The binder covers a surface of a MarR family protein made of an exposed helix, the strands beside it and several surrounding loops, where charged side chains lie among aromatic ones and a methionine. The starting design is a helical minibinder of 81 residues.

Target sequence: MKRTEGQYVPLPYAQLKSPAWRSLSGAAVKLWLELHGRYNGGNNGRLTLSYAEAAEALGMGKASVQRAYKELMEHGFLALEKEGDWYSRRAHEWRLTTKPMDRARSREAATMDWRDWRSKSQEFRSEPLMDDGPVD

Starting binder sequence: GGGDDDDDDEAFQLYFAIFTLARKLKTKNPKKRALRRKMIKIISENDPEDIFKHPDDFLKKVAKVDPKLADKILVLLKKRR

Backbone model:
Amino acid sequence: MKRTEGQYVPLPYAQLKSPAWRSLSGAAVKLWLELHGRYNGGNNGRLTLSYAEAAEALGMGKASVQRAYKELMEHGFLALEKEGDWYSRRAHEWRLTTKPMDRARSREAATMDWRDWRSKSQEFRSEPLMDDGPVD
Amino acid sequence: GGGDDDDDDEAFQLYFAIFTLARKLKTKNPKKRALRRKMIKIISENDPEDIFKHPDDFLKKVAKVDPKLADKILVLLKKRR
């Protein structure tokens, strides 16, 4: 052990106080923190954590881990970058939406998708779809 | 990771792929933004197992709102079946 003080997971107040964050279940918060604990500044978009690993590390059932991943994606804190494949033994590769991601020729800024999340009460105020032409 | 446990998640893998497609439909057009939000809601309200087991019902709901996305989802389903 060469570190004198451990690293930390930053949780900016804008995120902490957001409806997207405040509406997360405890399981989803635990999962996000675990994934963020595996982020090293350069590996965004390549974060891996299998359901079995998460279940063991976080004291949760596999179904709870699955729902937590779903929650994090829906609330805009996590994005799937590369789908896993058990035949080739590749795990899912995840991106934290709150951190930059290295691409081949650029560094993509954090997308902060959680800013776009809307609760069901906010969706209730959505406009009717009377003028919804084809999406194009 | 990468192991036998991930194989049991076909329904959730499909769900995550569908959700990722829907998220990529970003637009500054107000009509298309509202449509995308409605699509995300439709996807989020469906149980991944139900989508996996009864994809035709789900695809019908999607096609009423965004037929191009429904076509892309159908491609995803064919790759897994």
């Amino acid at each position: 052990m060469k570190r004198t003080e451990g690293q930390y997971v930053p949780l900016p107040y804008a995120q902490l106080k957001s409806p997207a964050w405040r509406s997360l279940s405890g399981a989803a918060v635990k999962l996000w923190l675990e994934l963020h604990g595996r982020y090293n500044g350069g590996n965004n978009g390549r974060l891996t954590l299998s359901y079995a690993e998460a279940a063991e590390a976080l004291g949760m059932g596999k179904a709870s881990v699955q729902r937590a991943y779903k929650e994090l994606m829906e609330h805009g804190f996590l994005a799937l970058e590369k789908e896993g494949d058990w035949y080739s033994r590749r795990a899912h590769e995840w991106r934290l939406t709150t951190k930059p991601m290295d691409r081949a020729r650029s560094r993509e800024a954090a997308t902060m998708d959680w800013r776009d999340w809307r609760s069901k009460s906010q969706e209730f105020r959505s406009e009717p779809l009377m003028d919804d032409g084809p999406v194009d | 990771g990468g192991g036998d446990d991930d194989d049991d998640d076909e329904a959730f893998q499909l769900y995550f792929a569908i959700f990722t497609l829907a998220r990529k439909l970003k637009t500054k057009n107000p009509k298309k933004r509202a449509l995308r939000r409605k699509m995300i809601k439709i996807i989020s309200e469906n149980d991944p197992e139900d989508i996996f087991k009864h994809p035709d019902d789900f695809l019908k709901k999607v096609a009423k709102v965004d037929p191009k996305l429904a076509d892309k989802i159908l491609v995803l389903l064919k790759k897994r079946r």

All structures and outcomes here are computed rather than measured, with each change in binding reflecting how a structure prediction model judges that variant's interface. Each trial alters the incumbent, meaning the best design so far.

What happens with serine in place of the binder's Arg23 and isoleucine in place of Pro48? Arg23, in helix 1, hydrogen-bonds to the backbone of target Met73 and Glu74, while Pro48, in helix 3, rests against target Lys70. Computed binding goes down sharply, and no reliable pose emerges. Serine may be too short to reach that backbone, but either substitution could be responsible.

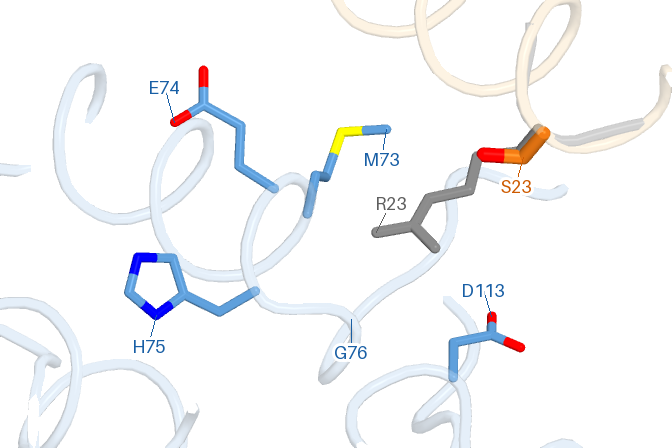
Serine (orange) in place of Arg23 (gray), overlaid on the earlier pose near target Met73 and Glu74 (blue). Dashes in these pictures mark polar contacts in a single prediction; the description keeps to bonds found in a majority of the models.

How does isoleucine fare in place of Thr20, a helix 1 residue that only grazes target Met73 and Leu80? The variant is predicted to bind far worse and cannot be placed with confidence. Those neighbors are hydrophobic, so the contacts do not explain the loss.

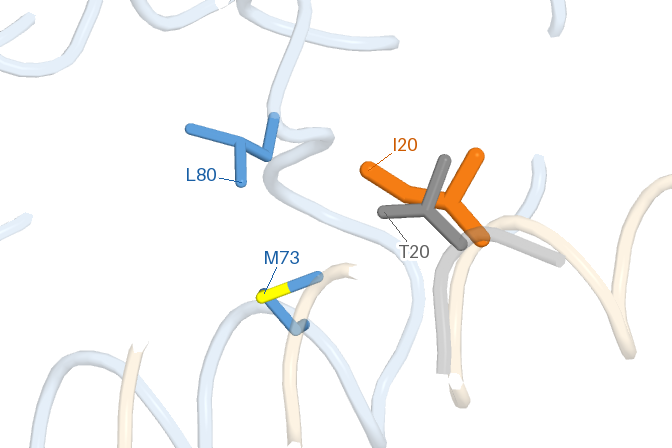
Isoleucine in place of Thr20, overlaid on the earlier pose beside target Met73 and Leu80.

And what of tyrosine in place of the same Thr20, at the edge of target Met73 and Leu80? This too is expected to reduce affinity greatly, with no dependable pose. Both replacements are larger than threonine, which suggests limited room.

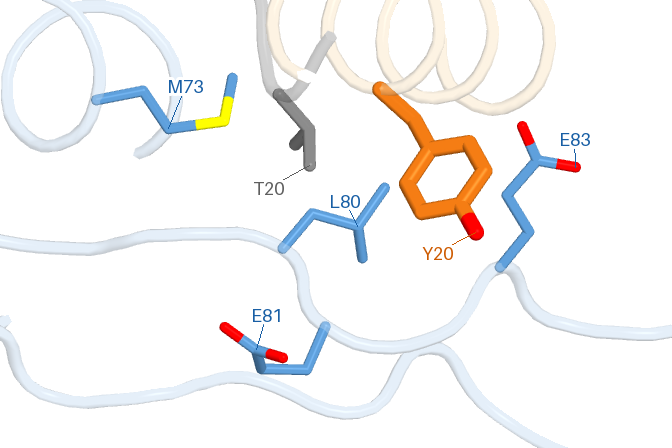
Tyrosine in place of Thr20, with target Met73, Leu80, Glu81 and Glu83.

What follows from arginine in place of Lys38, which lies against target Leu129 from helix 2? Computed binding stays about level, and the starting design remains the incumbent. The arginine merely brushes target Asp131, and binder Arg23 loses its hydrogen bond to the backbone of target Glu74. Either positive side chain seems acceptable here.

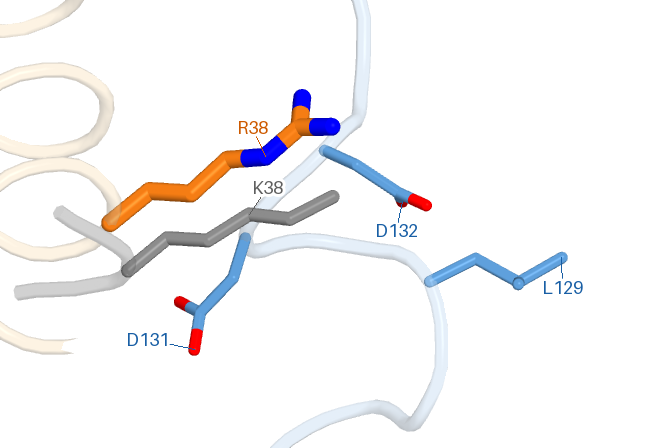
Arginine in place of Lys38, with target Leu129, Asp131 and Asp132.

What do glutamine in place of Asp9 and histidine in place of Gln13 do together? Asp9, in the opening loop, touches target Tyr51, forms a salt bridge with Lys62 and hydrogen-bonds to Gln66; Gln13, in helix 1, meets target His92. Predicted affinity hardly moves, so neither is kept. In a shifted pose, Gln9 only skims target Gln66, while His13 adds a hydrogen bond to target His92. Gains and losses may cancel.

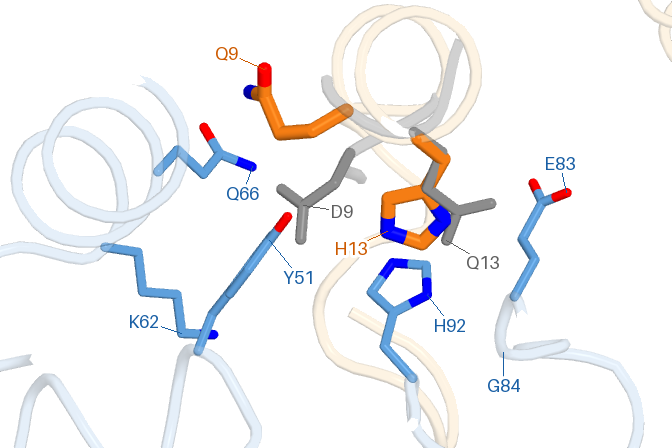
Glutamine in place of Asp9 and histidine in place of Gln13, with target Tyr51, Lys62, Gln66 and His92.

What is the effect of lysine in place of Tyr15, whose ring extends from helix 1 to target Lys70 and whose hydroxyl bonds to target Glu74? Computed binding drops steeply, leaving the pose uncertain. Lysine could in principle pair with the glutamate, but losing the ring and bringing a positive charge near Lys70 probably costs more.

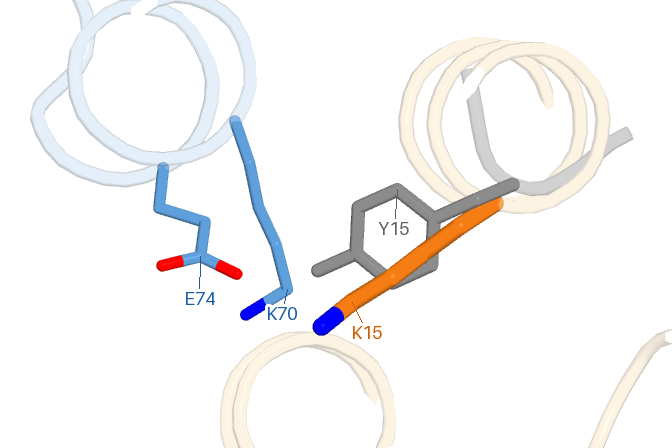
Lysine in place of Tyr15, overlaid on the earlier pose beside target Lys70 and Glu74.

How does the binder respond to tyrosine in place of Arg23 and aspartate in place of Arg37? Arg23 bonds to the target backbone at Met73 and Glu74, and Arg37, in helix 2, sits against the like-charged target Arg118. The pair is predicted to bind far worse, without a trustworthy pose. Aspartate might seem a natural partner for Arg118, and both variants lacking Arg23 fare badly, so suspicion falls on position 23, though neither isolates it.

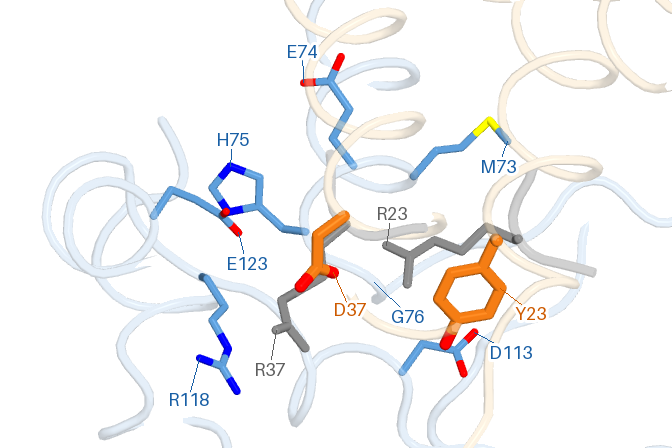
Tyrosine in place of Arg23 and aspartate in place of Arg37, overlaid on the earlier pose near target Met73, Glu74 and Arg118.

What comes of asparagine in place of Phe12 and phenylalanine in place of Leu35? Phe12, in helix 1, leans on target Gln66 and Lys70; Leu35, in helix 2, scarcely reaches target Leu129 and Asp132. A large loss of affinity is expected, and the binder's placement is unresolved. Trading a broad nonpolar ring for a small amide is a plausible cause, although added bulk at 35 could contribute.

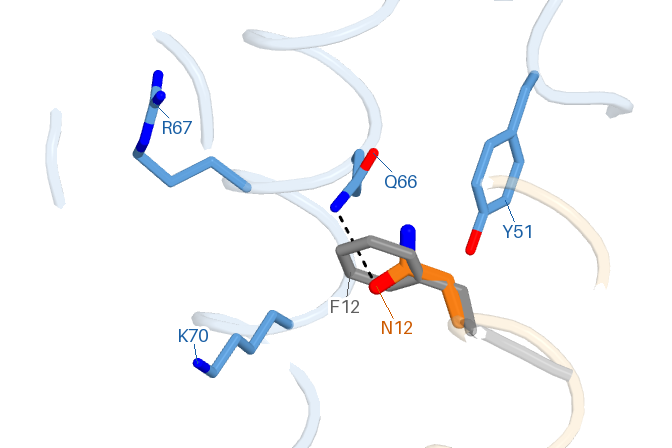
Asparagine in place of Phe12, with target Tyr51, Gln66, Arg67 and Lys70.

What about arginine in place of both Asp7 and Gln13? Asp7, in the opening loop, has no steady partner, and Gln13 touches target His92. Computed binding goes up greatly, making this variant the incumbent. The pose shifts, and Arg7 lies against target Trp86. Arg13 keeps the His92 contact while forming a salt bridge with target Glu83 and a hydrogen bond to the backbone of Gly84. Binder Asp9 also gains a hydrogen bond to target Tyr51. Arginine's flat, charged tip suits both aromatic rings and carboxylates, so either substitution or both may help.

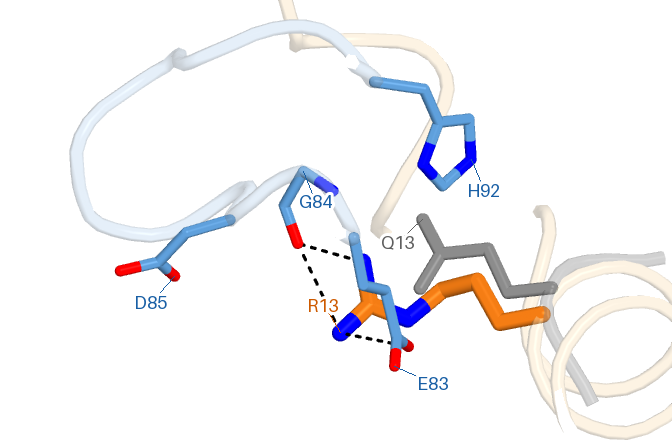
Arginine in place of Gln13, with target Glu83, Gly84, Asp85 and His92.

What happens with arginine in place of Lys41, a helix 2 residue salt-bridged to target Glu123? The substitution is expected to enhance affinity and is carried forward. As the pose adjusts, Arg41 retains the bridge, reaches target Lys120 and hydrogen-bonds to the backbone of target Arg118. Its longer reach and additional donors probably let it engage several partners at once.

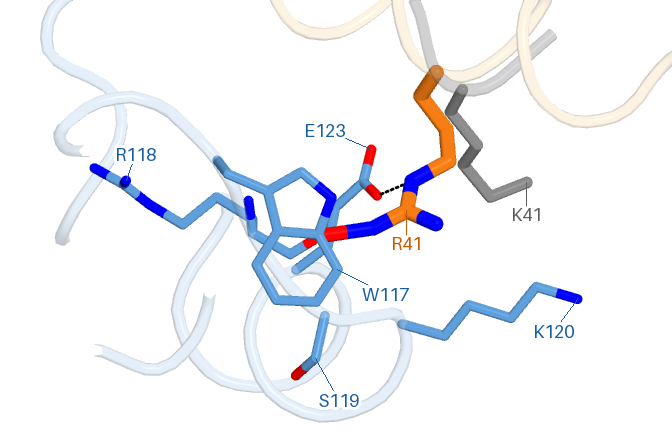
Arginine in place of Lys41, with target Arg118, Lys120 and Glu123.

How do tryptophan in place of Tyr15 and arginine in place of Lys26 fare? Tyr15 still contacts target Lys70 and Glu74, while Lys26, in a loop, has no stable contact in the incumbent. This variant is predicted to bind better and takes over. In a shifted pose, Trp15 gives up the hydrogen bond but spreads across target Lys70, Met73 and Glu74. Arg26 lands near target Arg95, a like charge. The broader ring is the likelier benefit, though the two substitutions are not separated.

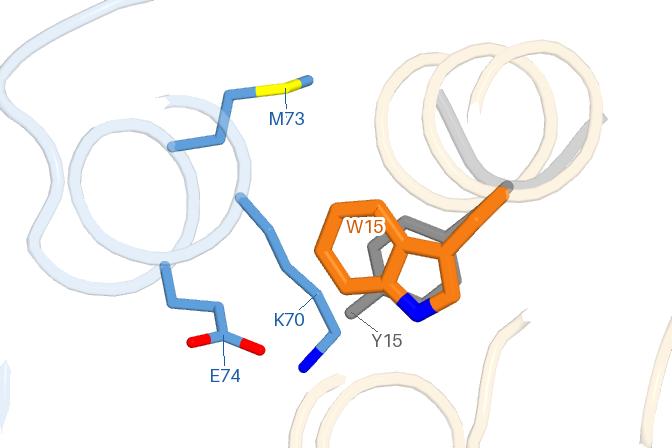
Tryptophan in place of Tyr15, with target Lys70, Met73 and Glu74.

What results from glutamate in place of Asp6 and glutamine in place of Phe16? Asp6, in the opening loop, grazes target Trp86, and Phe16, in helix 1, nestles among target Tyr69, Lys70, Met73 and Trp94. Computed binding goes down a long way. The binder shifts, Glu6 finds no lasting partner, and Gln16 keeps only Met73 of those neighbors while bonding to target His92. A polar amide seems a poor filling for this largely hydrophobic patch.

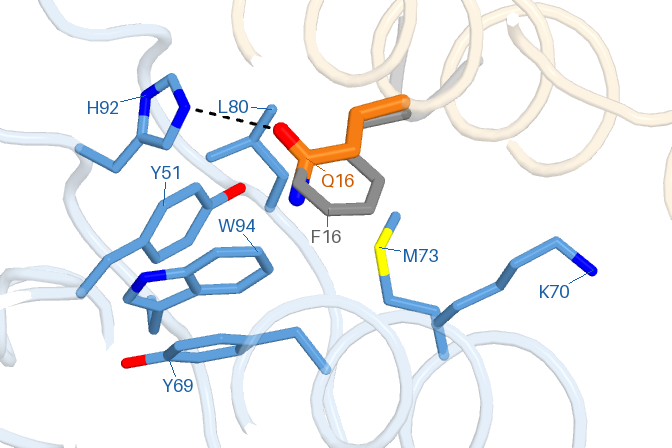
Glutamine in place of Phe16, with target Tyr69, Lys70, Met73, His92 and Trp94.

What if glutamine in place of Phe16 comes instead with tryptophan in place of Phe19? Phe16 occupies the patch just described, and Phe19, a helical turn along, covers target Met73 and Glu74. Again the design is predicted to bind far worse. Trp19 keeps those contacts and bonds to the Met73 backbone, but Gln16 loses target Tyr69 and Lys70, and binder Arg13 loses its salt bridge as the pose moves. The shared removal of Phe16 is the simplest explanation for both results, although it is never tested alone.

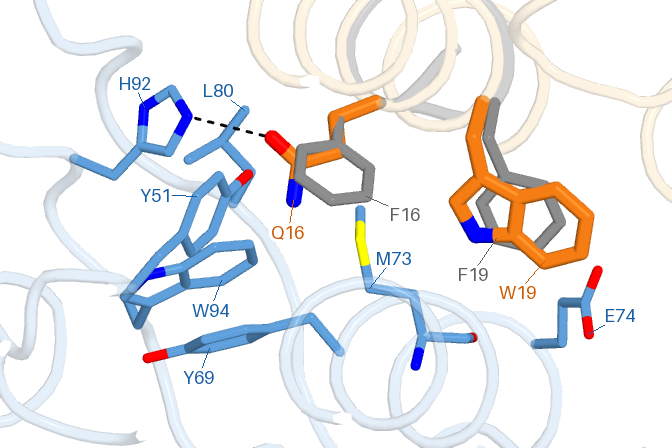
Glutamine in place of Phe16 and tryptophan in place of Phe19, with target Tyr69, Met73, Glu74 and Trp94.

Where do methionine in place of Phe12 and valine in place of Ala17 lead? In helix 1, Phe12 now contacts target Gln66, Arg67 and Lys70, and Ala17 just reaches target Glu83. Expected affinity is essentially unchanged, and the incumbent stands. Met12 holds on to Gln66 and Lys70, Val17 meets Glu83 more fully, and binder Arg41 loses its salt bridge. Given the earlier asparagine result, position 12 may need nonpolar bulk more than a ring.

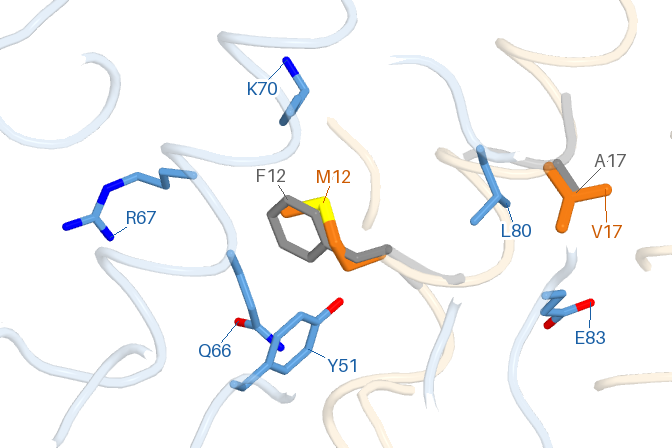
Methionine in place of Phe12 and valine in place of Ala17, with target Gln66, Arg67, Lys70 and Glu83.

What is the effect of glutamate in place of Asp6 with arginine in place of Ala34? Asp6 lightly touches target Trp86, and Ala34, in helix 2, sits against target Pro128. Computed binding holds about steady, so both are set aside. After a shift in pose, Glu6 still only skims Trp86 and Arg34 has no consistent contact, suggesting that neither position contributes much.

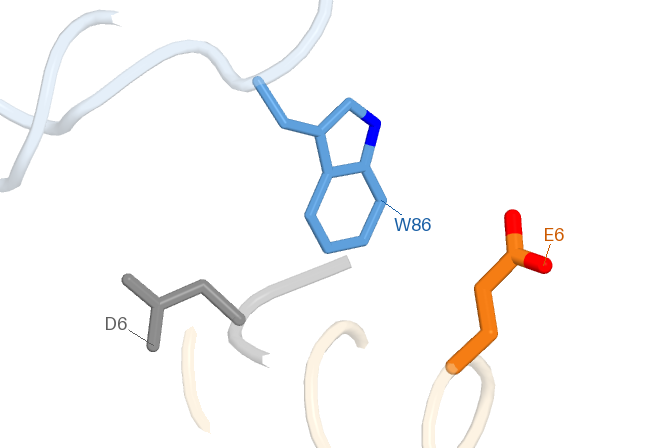
Glutamate in place of Asp6 near target Trp86, with the old binder overlaid on the new pose.

How does the incumbent respond to tyrosine in place of Trp15 and lysine in place of Arg41, restoring the starting residues? Trp15 spans target Lys70, Met73 and Glu74, and Arg41 pairs with target Glu123. The reversal is expected to reduce affinity and is dropped. Tyr15 regains its hydrogen bond to Glu74 but loses Met73, while Lys41 keeps the salt bridge. This fits a benefit from covering the methionine, although position 41 mattered on its own earlier and may share the cost.

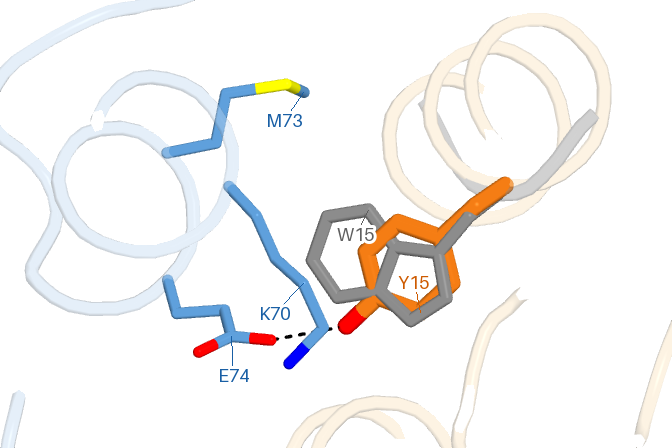
Tyrosine in place of Trp15, with target Lys70, Met73 and Glu74.

What follows from asparagine in place of both Asp4 and Glu10? Asp4, in the opening loop, brushes target Ser50 and Tyr51, and Glu10, in helix 1, has no regular partner. The variant is predicted to bind about as well, and the incumbent stays. The pose shifts and neither asparagine makes a lasting contact, so these two charges appear dispensable.

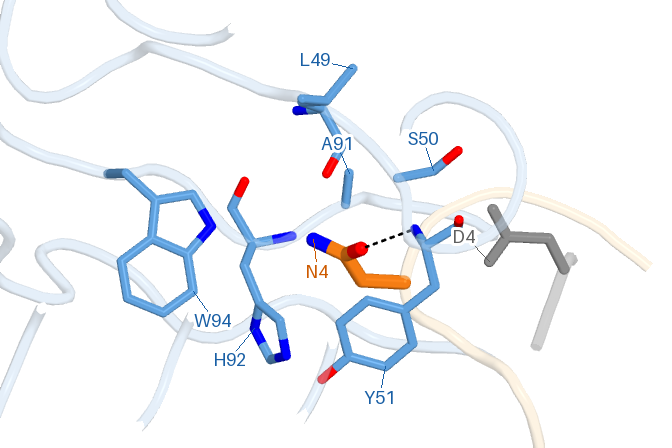
Asparagine in place of Asp4 near target Ser50 and Tyr51, with the old binder overlaid on the new pose.

The best design overall carries Arg7, Arg13, Trp15, Arg26 and Arg41. It is predicted to bind far better than the start, with a confidently modelled interface.

Final binder sequence: GGGDDDRDDEAFRLWFAIFTLARKLRTKNPKKRALRRKMIRIISENDPEDIFKHPDDFLKKVAKVDPKLADKILVLLKKRR

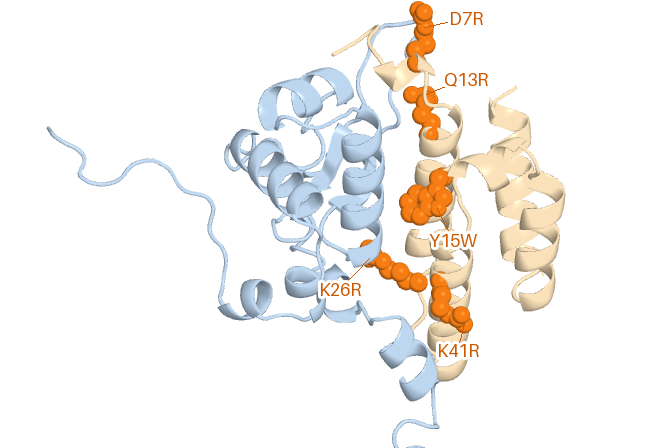
The whole final complex, with the target pale blue, the binder pale orange and the side chains that differ from the start as orange spheres.

The predictions favor a binder that lays large nonpolar side chains along the target helix from Gln66 to Glu74. Binder helix 1 supplies them: phenylalanine or perhaps methionine at 12, a broad aromatic ring at 15, Phe16 reaching target Tyr69 and Trp94, and Phe19 over target Met73. Around this core they favor arginine, at 41 facing target Glu123 and, as a pair, at 7 and 13 facing target Trp86 and Glu83. The substitutions tried at binder positions 4, 10, 34 and 38 seem to matter little. The predictions argue against enlarging Thr20 or putting lysine at 15 and, less certainly because those substitutions came in pairs, against polar amides at 12 or 16 and the removal of Arg23.